Mutating a minibinder against an XRE family transcriptional regulator

The target is an XRE family transcriptional regulator from Enterobacterales.

Target sequence: MKQQPRDLVQNITQPDDNLFSELGFSDGEAARLQAESDREIALLINMKKQMMTEIAQWMQAQAIRQVDAAAIMHISRPRVSDVVNLKTEKFTLDALIGMATSIGKKVHLVVE

Starting binder: SDAYSELVEFLKQNPLSSKQLEEVWEIYFGKMIKQGYSSDAIDRYEIDMKNLIKKVREAEEAQ

Modelled complex:
């Protein structure tokens, strides 16, 4: 079960975290726009995590050492460690797609 | 100074068209890259700007 560390408590709640509020939108409209942005960001981060998890699972299933994974994906060993630790902030989705392709994964875009 | 703070301050002081907002974002995106912003931060700000531009464009088309 996931533990909730104190550093995950709402210590980032600040009055001007909402760009749309800063720009003078009404409270209702700013909240609506922020929620739309938050949803889109969450989807992007989830896609990054999915890709990083697939790469990490490939390493485990094939007993691939980090040094060998780095060579296959043409990245540094610290970047492989960042993938394994789900450091989404270190990667674009484009970079993760290229890495997955390098290890032989077939990546398909599904738009509904 | 911090690129995001500059961007927000610029937007507060200047009413811009949707086209001008696109141009301004291109400039500040470049500044954020040079200042070493994380991918997640840049993605957040790009998504926020996209939704702002969309809102402004909708208002322009309703004229």
């Amino acid at each position: 079960m996931k533990q909730q560390p104190r550093d995950l408590v709402q210590n980032i709640t600040q009055p001007d975290d909402n760009l749309f509020s800063e720009l003078g939108f009404s409270d209702g409209e700013a909240a609506r726009l922020q929620a739309e942005s938050d949803r889109e960001i969450a989807l992007l981060i989830n896609m990054k995590k999915q890709m990083m998890t697939e790469i990490a699972q490939w390493m485990q299933a094939q007993a691939i050492r980090q040094v060998d994974a780095a060579a296959i994906m043409h990245i540094s060993r610290p970047r492989v460690s960042d993938v394994v630790n789900l450091k989404t902030e270190k990667f674009t989705l484009d970079a993760l797609i290229g890495m997955a392709t390098s290890i032989g994964k077939k990546v398909h875009l599904v738009v509904e | 100074s911090d690129a995001y703070s500059e961007l927000v301050e610029f937007l507060k002081q200047n009413p811009l068209s949707s086209k001008q907002l696109e141009e301004v974002w291109e400039i500040y995106f470049g500044k954020m890259i040079k200042q070493g912003y994380s991918s997640d931060a840049i993605d957040r700000y790009e998504i926020d700007m996209k939704n702002l531009i969309k809102k402004v464009r909708e208002a322009e088309e309703a004229q």

All structures and binding outcomes here are computed predictions, not laboratory measurements.

Trial 1 applies Y4R/R44H/K55M to the starting binder, our first baseline, and is predicted to weaken binding greatly. In the baseline, binder R44 forms a salt bridge with target D38 and lies against I41, binder K55 pairs with target E29 and rests on F25, and binder Y4 grazes target L19. The variant cannot be placed reliably. Losing the salt bridges may matter, but no single mutation can be blamed.

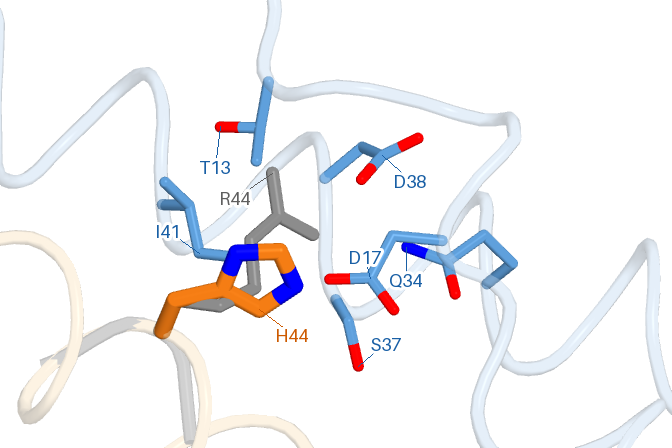
R44H near target D38 and I41, with the old side chain gray, the new one orange and target residues blue. Here and below, any dashes link polar atoms that lie close in one sampled model; the text follows the consensus of the predictions, so the two can differ.

Trial 2, D48R, leaves predicted binding about the same and is not kept. This helix 3 position trades a hydrogen bond to target S37 for one to the backbone of target P15, while the binder's salt bridges to target D38 and E36 disappear. Those bridges therefore seem dispensable here.

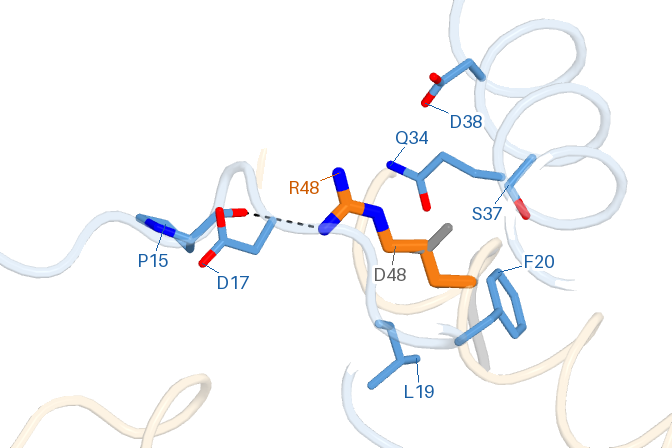
D48R with target P15, F20 and S37.

In trial 3, I47A is predicted to bind much worse. Binder I47, on helix 3, nestles against target S37, E40 and I41, whereas the alanine variant has no dependable binding geometry. A methyl group is probably too small to cover this patch of target helix.

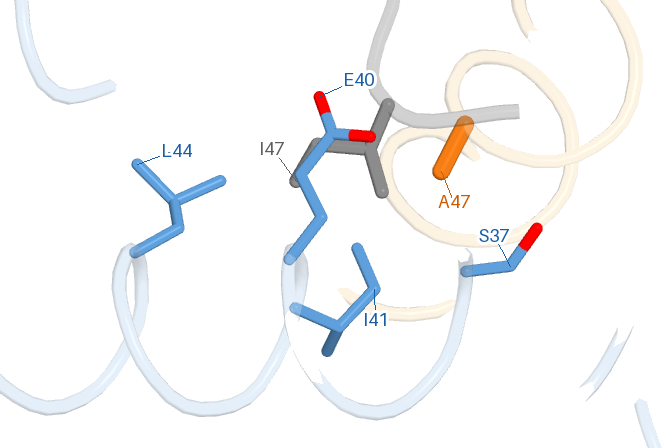
I47A with target S37, E40, I41 and L44.

Trial 4 is L11Y, and the predicted effect is neutral, so leucine stays. Either side chain reaches from helix 1 to target L23. Extra contacts appear elsewhere with target L19, F20 and L23, without evident benefit.

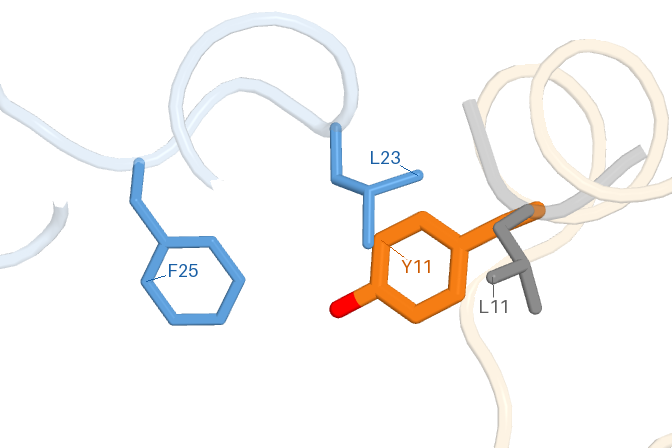
L11Y beside target L23 and F25, with the old binder overlaid on the new pose.

Trial 5, R44P, is predicted to weaken binding sharply. The side chain that met target D38 and I41 is gone, and no convincing complex emerges. Proline also lacks the backbone NH needed for helical hydrogen bonding, so it may distort helix 3.

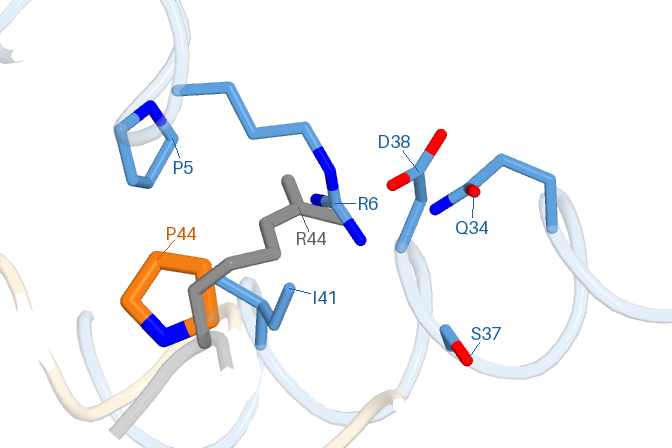
R44P near target Q34, D38 and I41.

Trial 6, R44Y, is predicted to bind better. In place of arginine's salt bridge, the tyrosine hydrogen bonds to target Q34 and D38, and its packing extends beyond target I41 to R6, V9, I12, S37 and D38. A ring with a polar tip seems well suited to this partly greasy, partly polar site. R44Y joins the baseline.

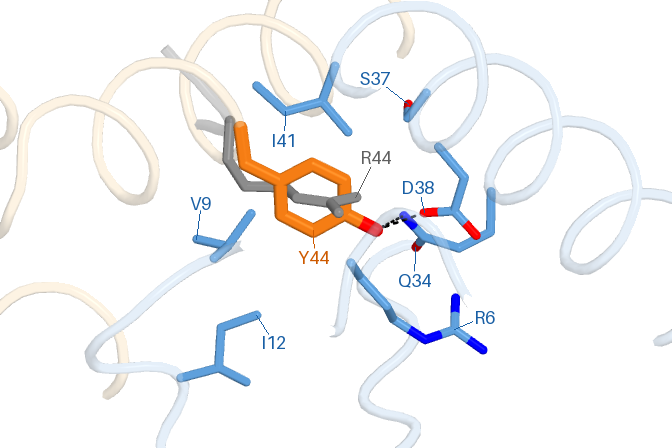
R44Y among target V9, I12, Q34, D38 and I41.

Trial 7, S39F, makes little predicted difference and is set aside. Near the start of helix 3, binder S39 hydrogen bonds to target K48 and the backbone of F91. Phenylalanine instead lies along target E89, K90, F91 and T92, keeping the main-chain hydrogen bond to E89. The new packing may roughly repay the lost polar bonds.

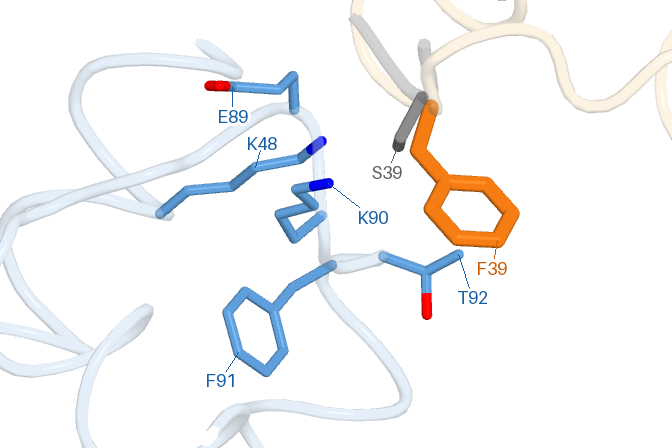
S39F with target K48, E89, F91 and T92.

For trial 8, L11F/Y45F/N51S, the predicted effect is strongly negative. In the baseline, binder L11 meets target L23, binder Y45 brushes target N11 and I12, and binder N51 hydrogen bonds to target S37. The variant's placement is too uncertain to show which change does the damage.

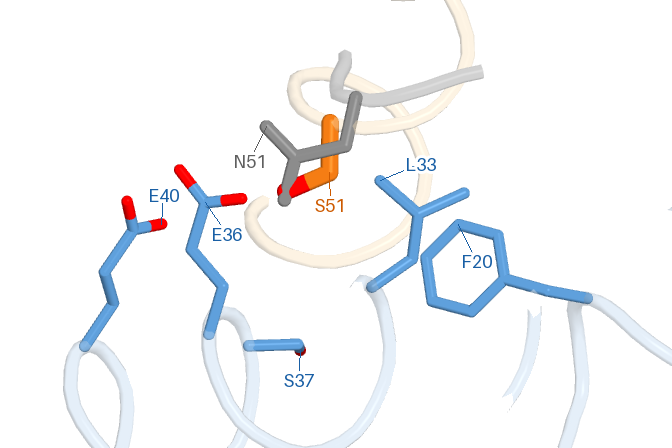
N51S near target E36, S37 and E40.

Trial 9, Y44F, is predicted to bind worse. Removing just the hydroxyl eliminates the hydrogen bonds to target Q34 and D38. The ring keeps target R6, V9 and I41 and gains I45, but leaves I12, S37 and D38. This suggests that the hydroxyl holds the ring against the polar side of the site.

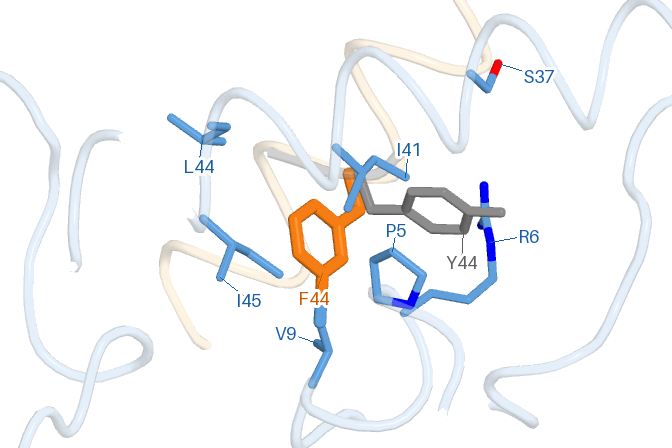
Y44F with target R6, V9, I41 and I45.

Trial 10, N51H, is predicted to strengthen binding. On helix 3, the asparagine hydrogen bonds to target S37. Histidine bonds to target E40 instead and sits against F20, E36 and S37, while binder D48 also gains contact with target F20. The imidazole probably helps by offering both a flat packing surface and a polar group. The baseline now carries R44Y/N51H.

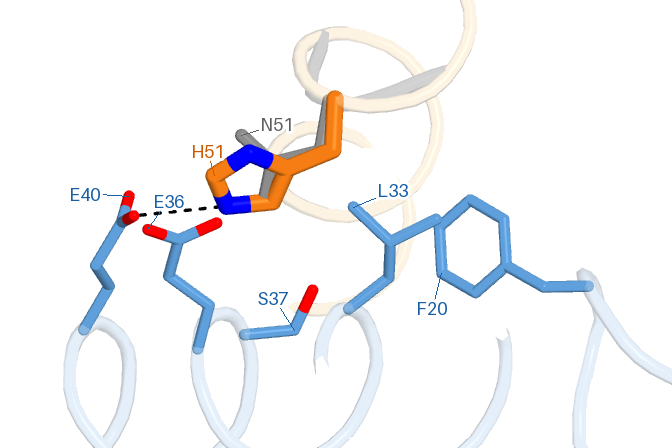
N51H among target F20, E36, S37 and E40.

In trial 11, S39E is predicted to bind much worse. Glutamate reaches target T92 but gives up serine's hydrogen bonds to target K48, E89 and F91, and binder K12 loses its salt bridge to target E22. A negative charge near target E89 may unsettle this end of the helix.

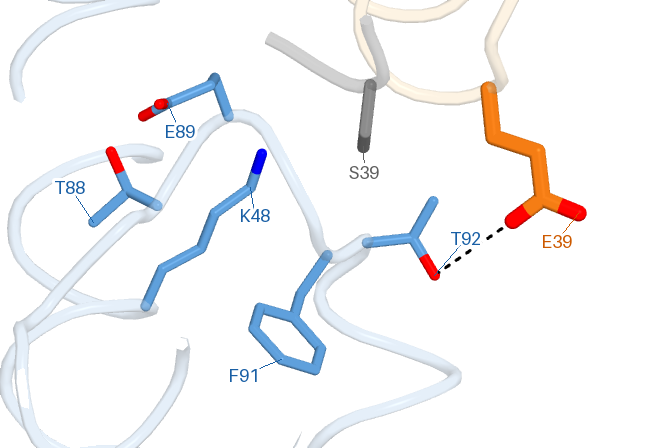
S39E with target K48, E89, F91 and T92.

Trial 12, F29R, has a large negative predicted effect. Neither residue at this helix 2 position makes a lasting contact with the target, so the contacts do not explain the result.

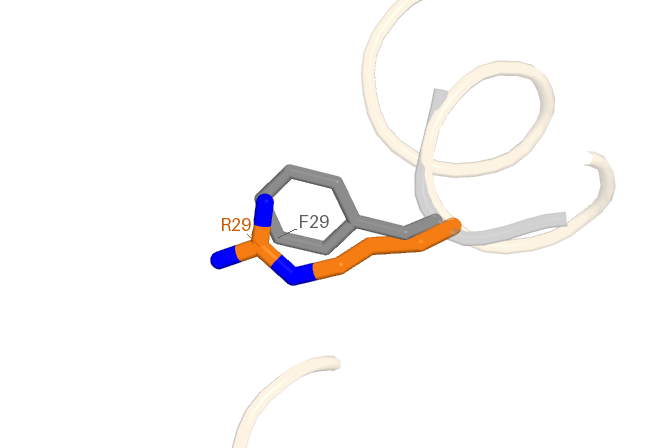
F29R, with no target residue close enough to draw.

Trial 13, K19S/D40Y/I47L, is predicted to weaken binding. On helix 3, binder D40 has a salt bridge to target K48 and hydrogen bonds to T88 and the E89 backbone. Tyrosine forfeits these and lies against target Q3, P5, L8, I41, I45 and E89. Binder L47 keeps target E40 and I41 but loses S37, and binder position 19 has no persistent contact either way. The losses at either 40 or 47 could be responsible.

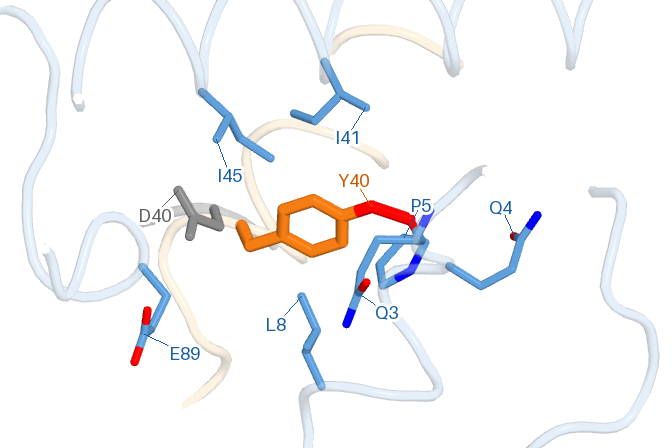
D40Y near target P5, L8, I41, I45 and E89.

With trial 14, D48N, predicted binding is essentially unchanged, and aspartate stays. Asparagine retains the hydrogen bond to target S37 and the contact with F20, but lets go of L19 and Q34. Binder V8 and K12 also lose interactions with target E22. As with D48R, the negative charge appears unnecessary.

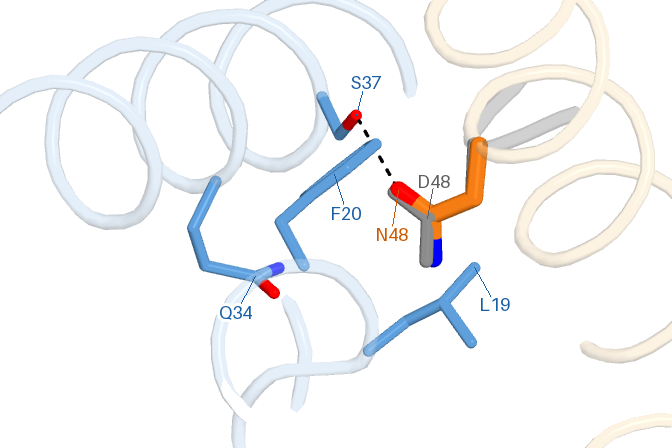
D48N with target L19, F20, Q34 and S37.

Trial 15, L11V/Y44V/I47E, is predicted to bind far worse, and gives no trustworthy arrangement of the complex. The valines shorten the binder's reach to target L23 and remove the tyrosine that bonds to target Q34 and D38. Glutamate puts a charge where isoleucine faced target E40 and I41. Any of these could plausibly hurt.

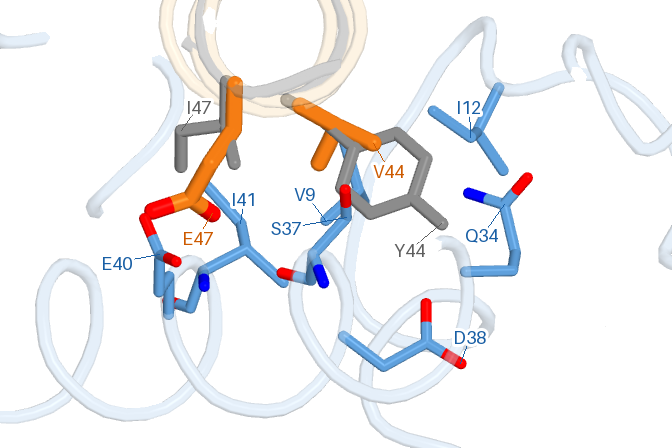
Y44V and I47E near target Q34, D38, E40 and I41, with the variant overlaid on the earlier design's pose.

Trial 16 combines F29R/S39F/D40Y, and the predicted effect is positive. The binder shifts on the target. Binder F39 exchanges serine's side-chain hydrogen bonds for packing against target F91 and T92, keeping the main-chain bond to E89. Binder Y40 drops aspartate's polar links to target K48, T88 and E89 and settles against T13, Q14, I41 and I45. Binder R29 now just skims target T92, and binder K55 leaves target L33.

Added aromatic packing and relief of the repulsion between binder D40 and target E89 may explain the gain. Yet F29R alone is strongly unfavorable, S39F alone is neutral on an earlier baseline, and D40Y is part of an unfavorable set in trial 13, so the credit belongs to the combination. All three enter the baseline.

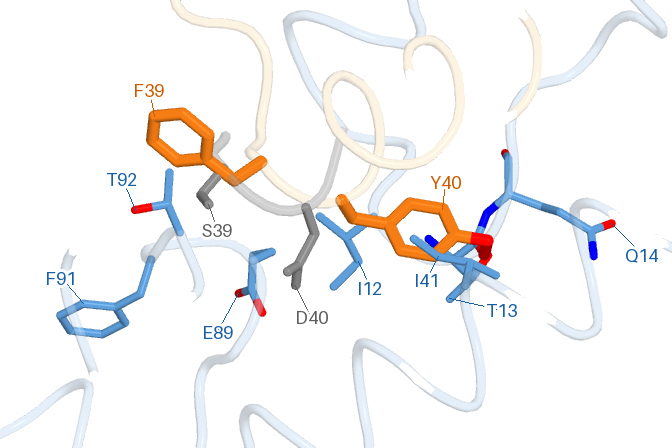
D40Y and S39F with target T13, Q14, I41, E89, F91 and T92.

Trial 17, F39Y/Y45E/D48Y, is predicted to weaken binding greatly. The binder moves again. Its residue 39 loses the main-chain bond to target E89 and the contact with F91, and its residue 45 leaves target P15. Binder Y48 bonds to target Q34 and D38 instead of S37, while helix 1 loses interactions with target E22. The new bonds apparently cannot offset these losses.

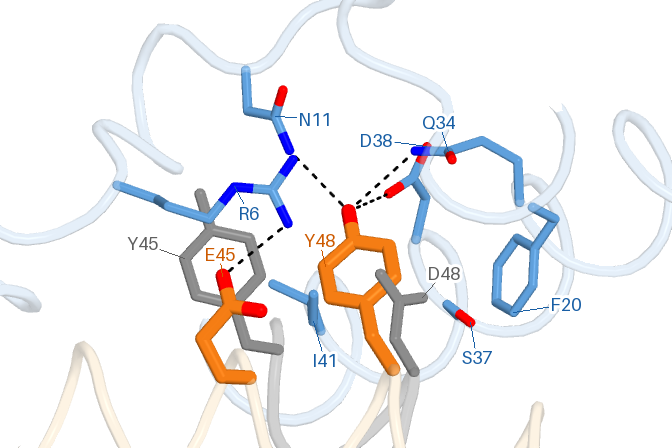
D48Y and Y45E near target N11, F20, Q34 and D38.

Trial 18, Y37F, is predicted to bind about as well as the baseline and is not adopted. This binder loop residue goes from a glancing contact with target L8 to firmer packing, which seems to add little.

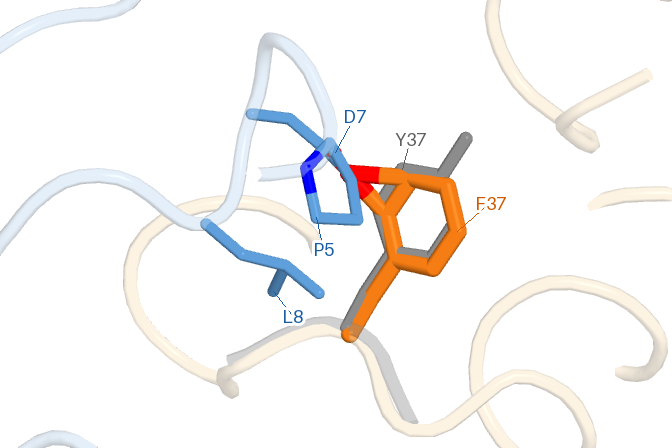
Y37F beside target P5, D7 and L8.

Trial 19, Q35E, has no clear predicted effect and is also left out. This helix 2 position, previously without a stable contact, now grazes target I12. Binder Y40 and Y45 pick up target P5, and target E22 swaps a salt bridge with binder K12 for a hydrogen bond with binder Y4. These changes may cancel.

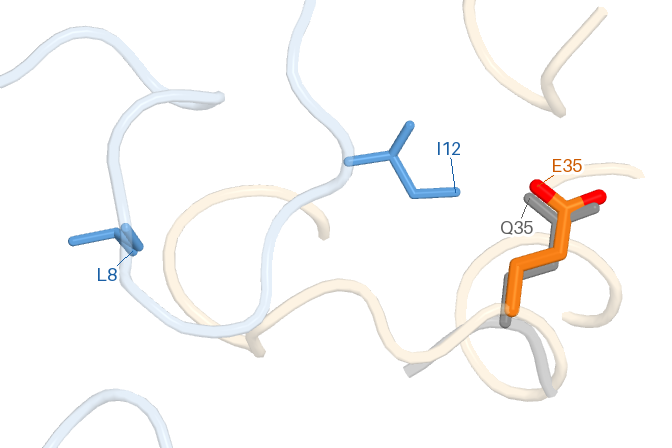
Q35E near target L8 and I12.

The best design is the one from trial 16, which carries F29R/S39F/D40Y/R44Y/N51H. It is predicted to bind much better than the starting binder, with a confidently modelled interface.

Final binder: SDAYSELVEFLKQNPLSSKQLEEVWEIYRGKMIKQGYSFYAIDYYEIDMKHLIKKVREAEEAQ

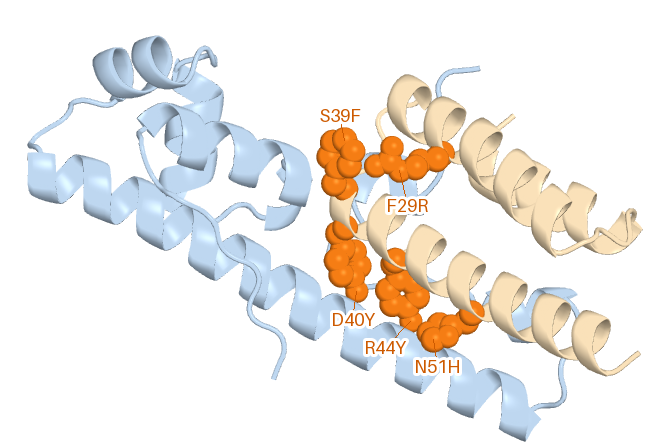
The final complex, with the target pale blue, the binder pale orange and side chains that differ from the start as orange spheres.

Against this target, the predictions favor an interface carried by binder helix 3. The clearest preferences are for rings that also hydrogen bond: tyrosine at 44, facing target D38 and I41, and histidine at 51, between target F20 and E40. Binder position 47 appears to need a substantial hydrophobic side chain such as isoleucine. Binder F39 and Y40 are favored as a set with R29, with the main-chain bond to target E89 intact. Around this core, the best design keeps binder L11 and L52 against target L23, and salt bridges from binder K12, D43 and K55 to target E22, K48 and E29, respectively.

The predictions tolerate asparagine or arginine at binder position 48 and tyrosine at 11. They disfavor alanine at 47, proline or loss of the hydroxyl at 44, glutamate at 39, and F29R on its own.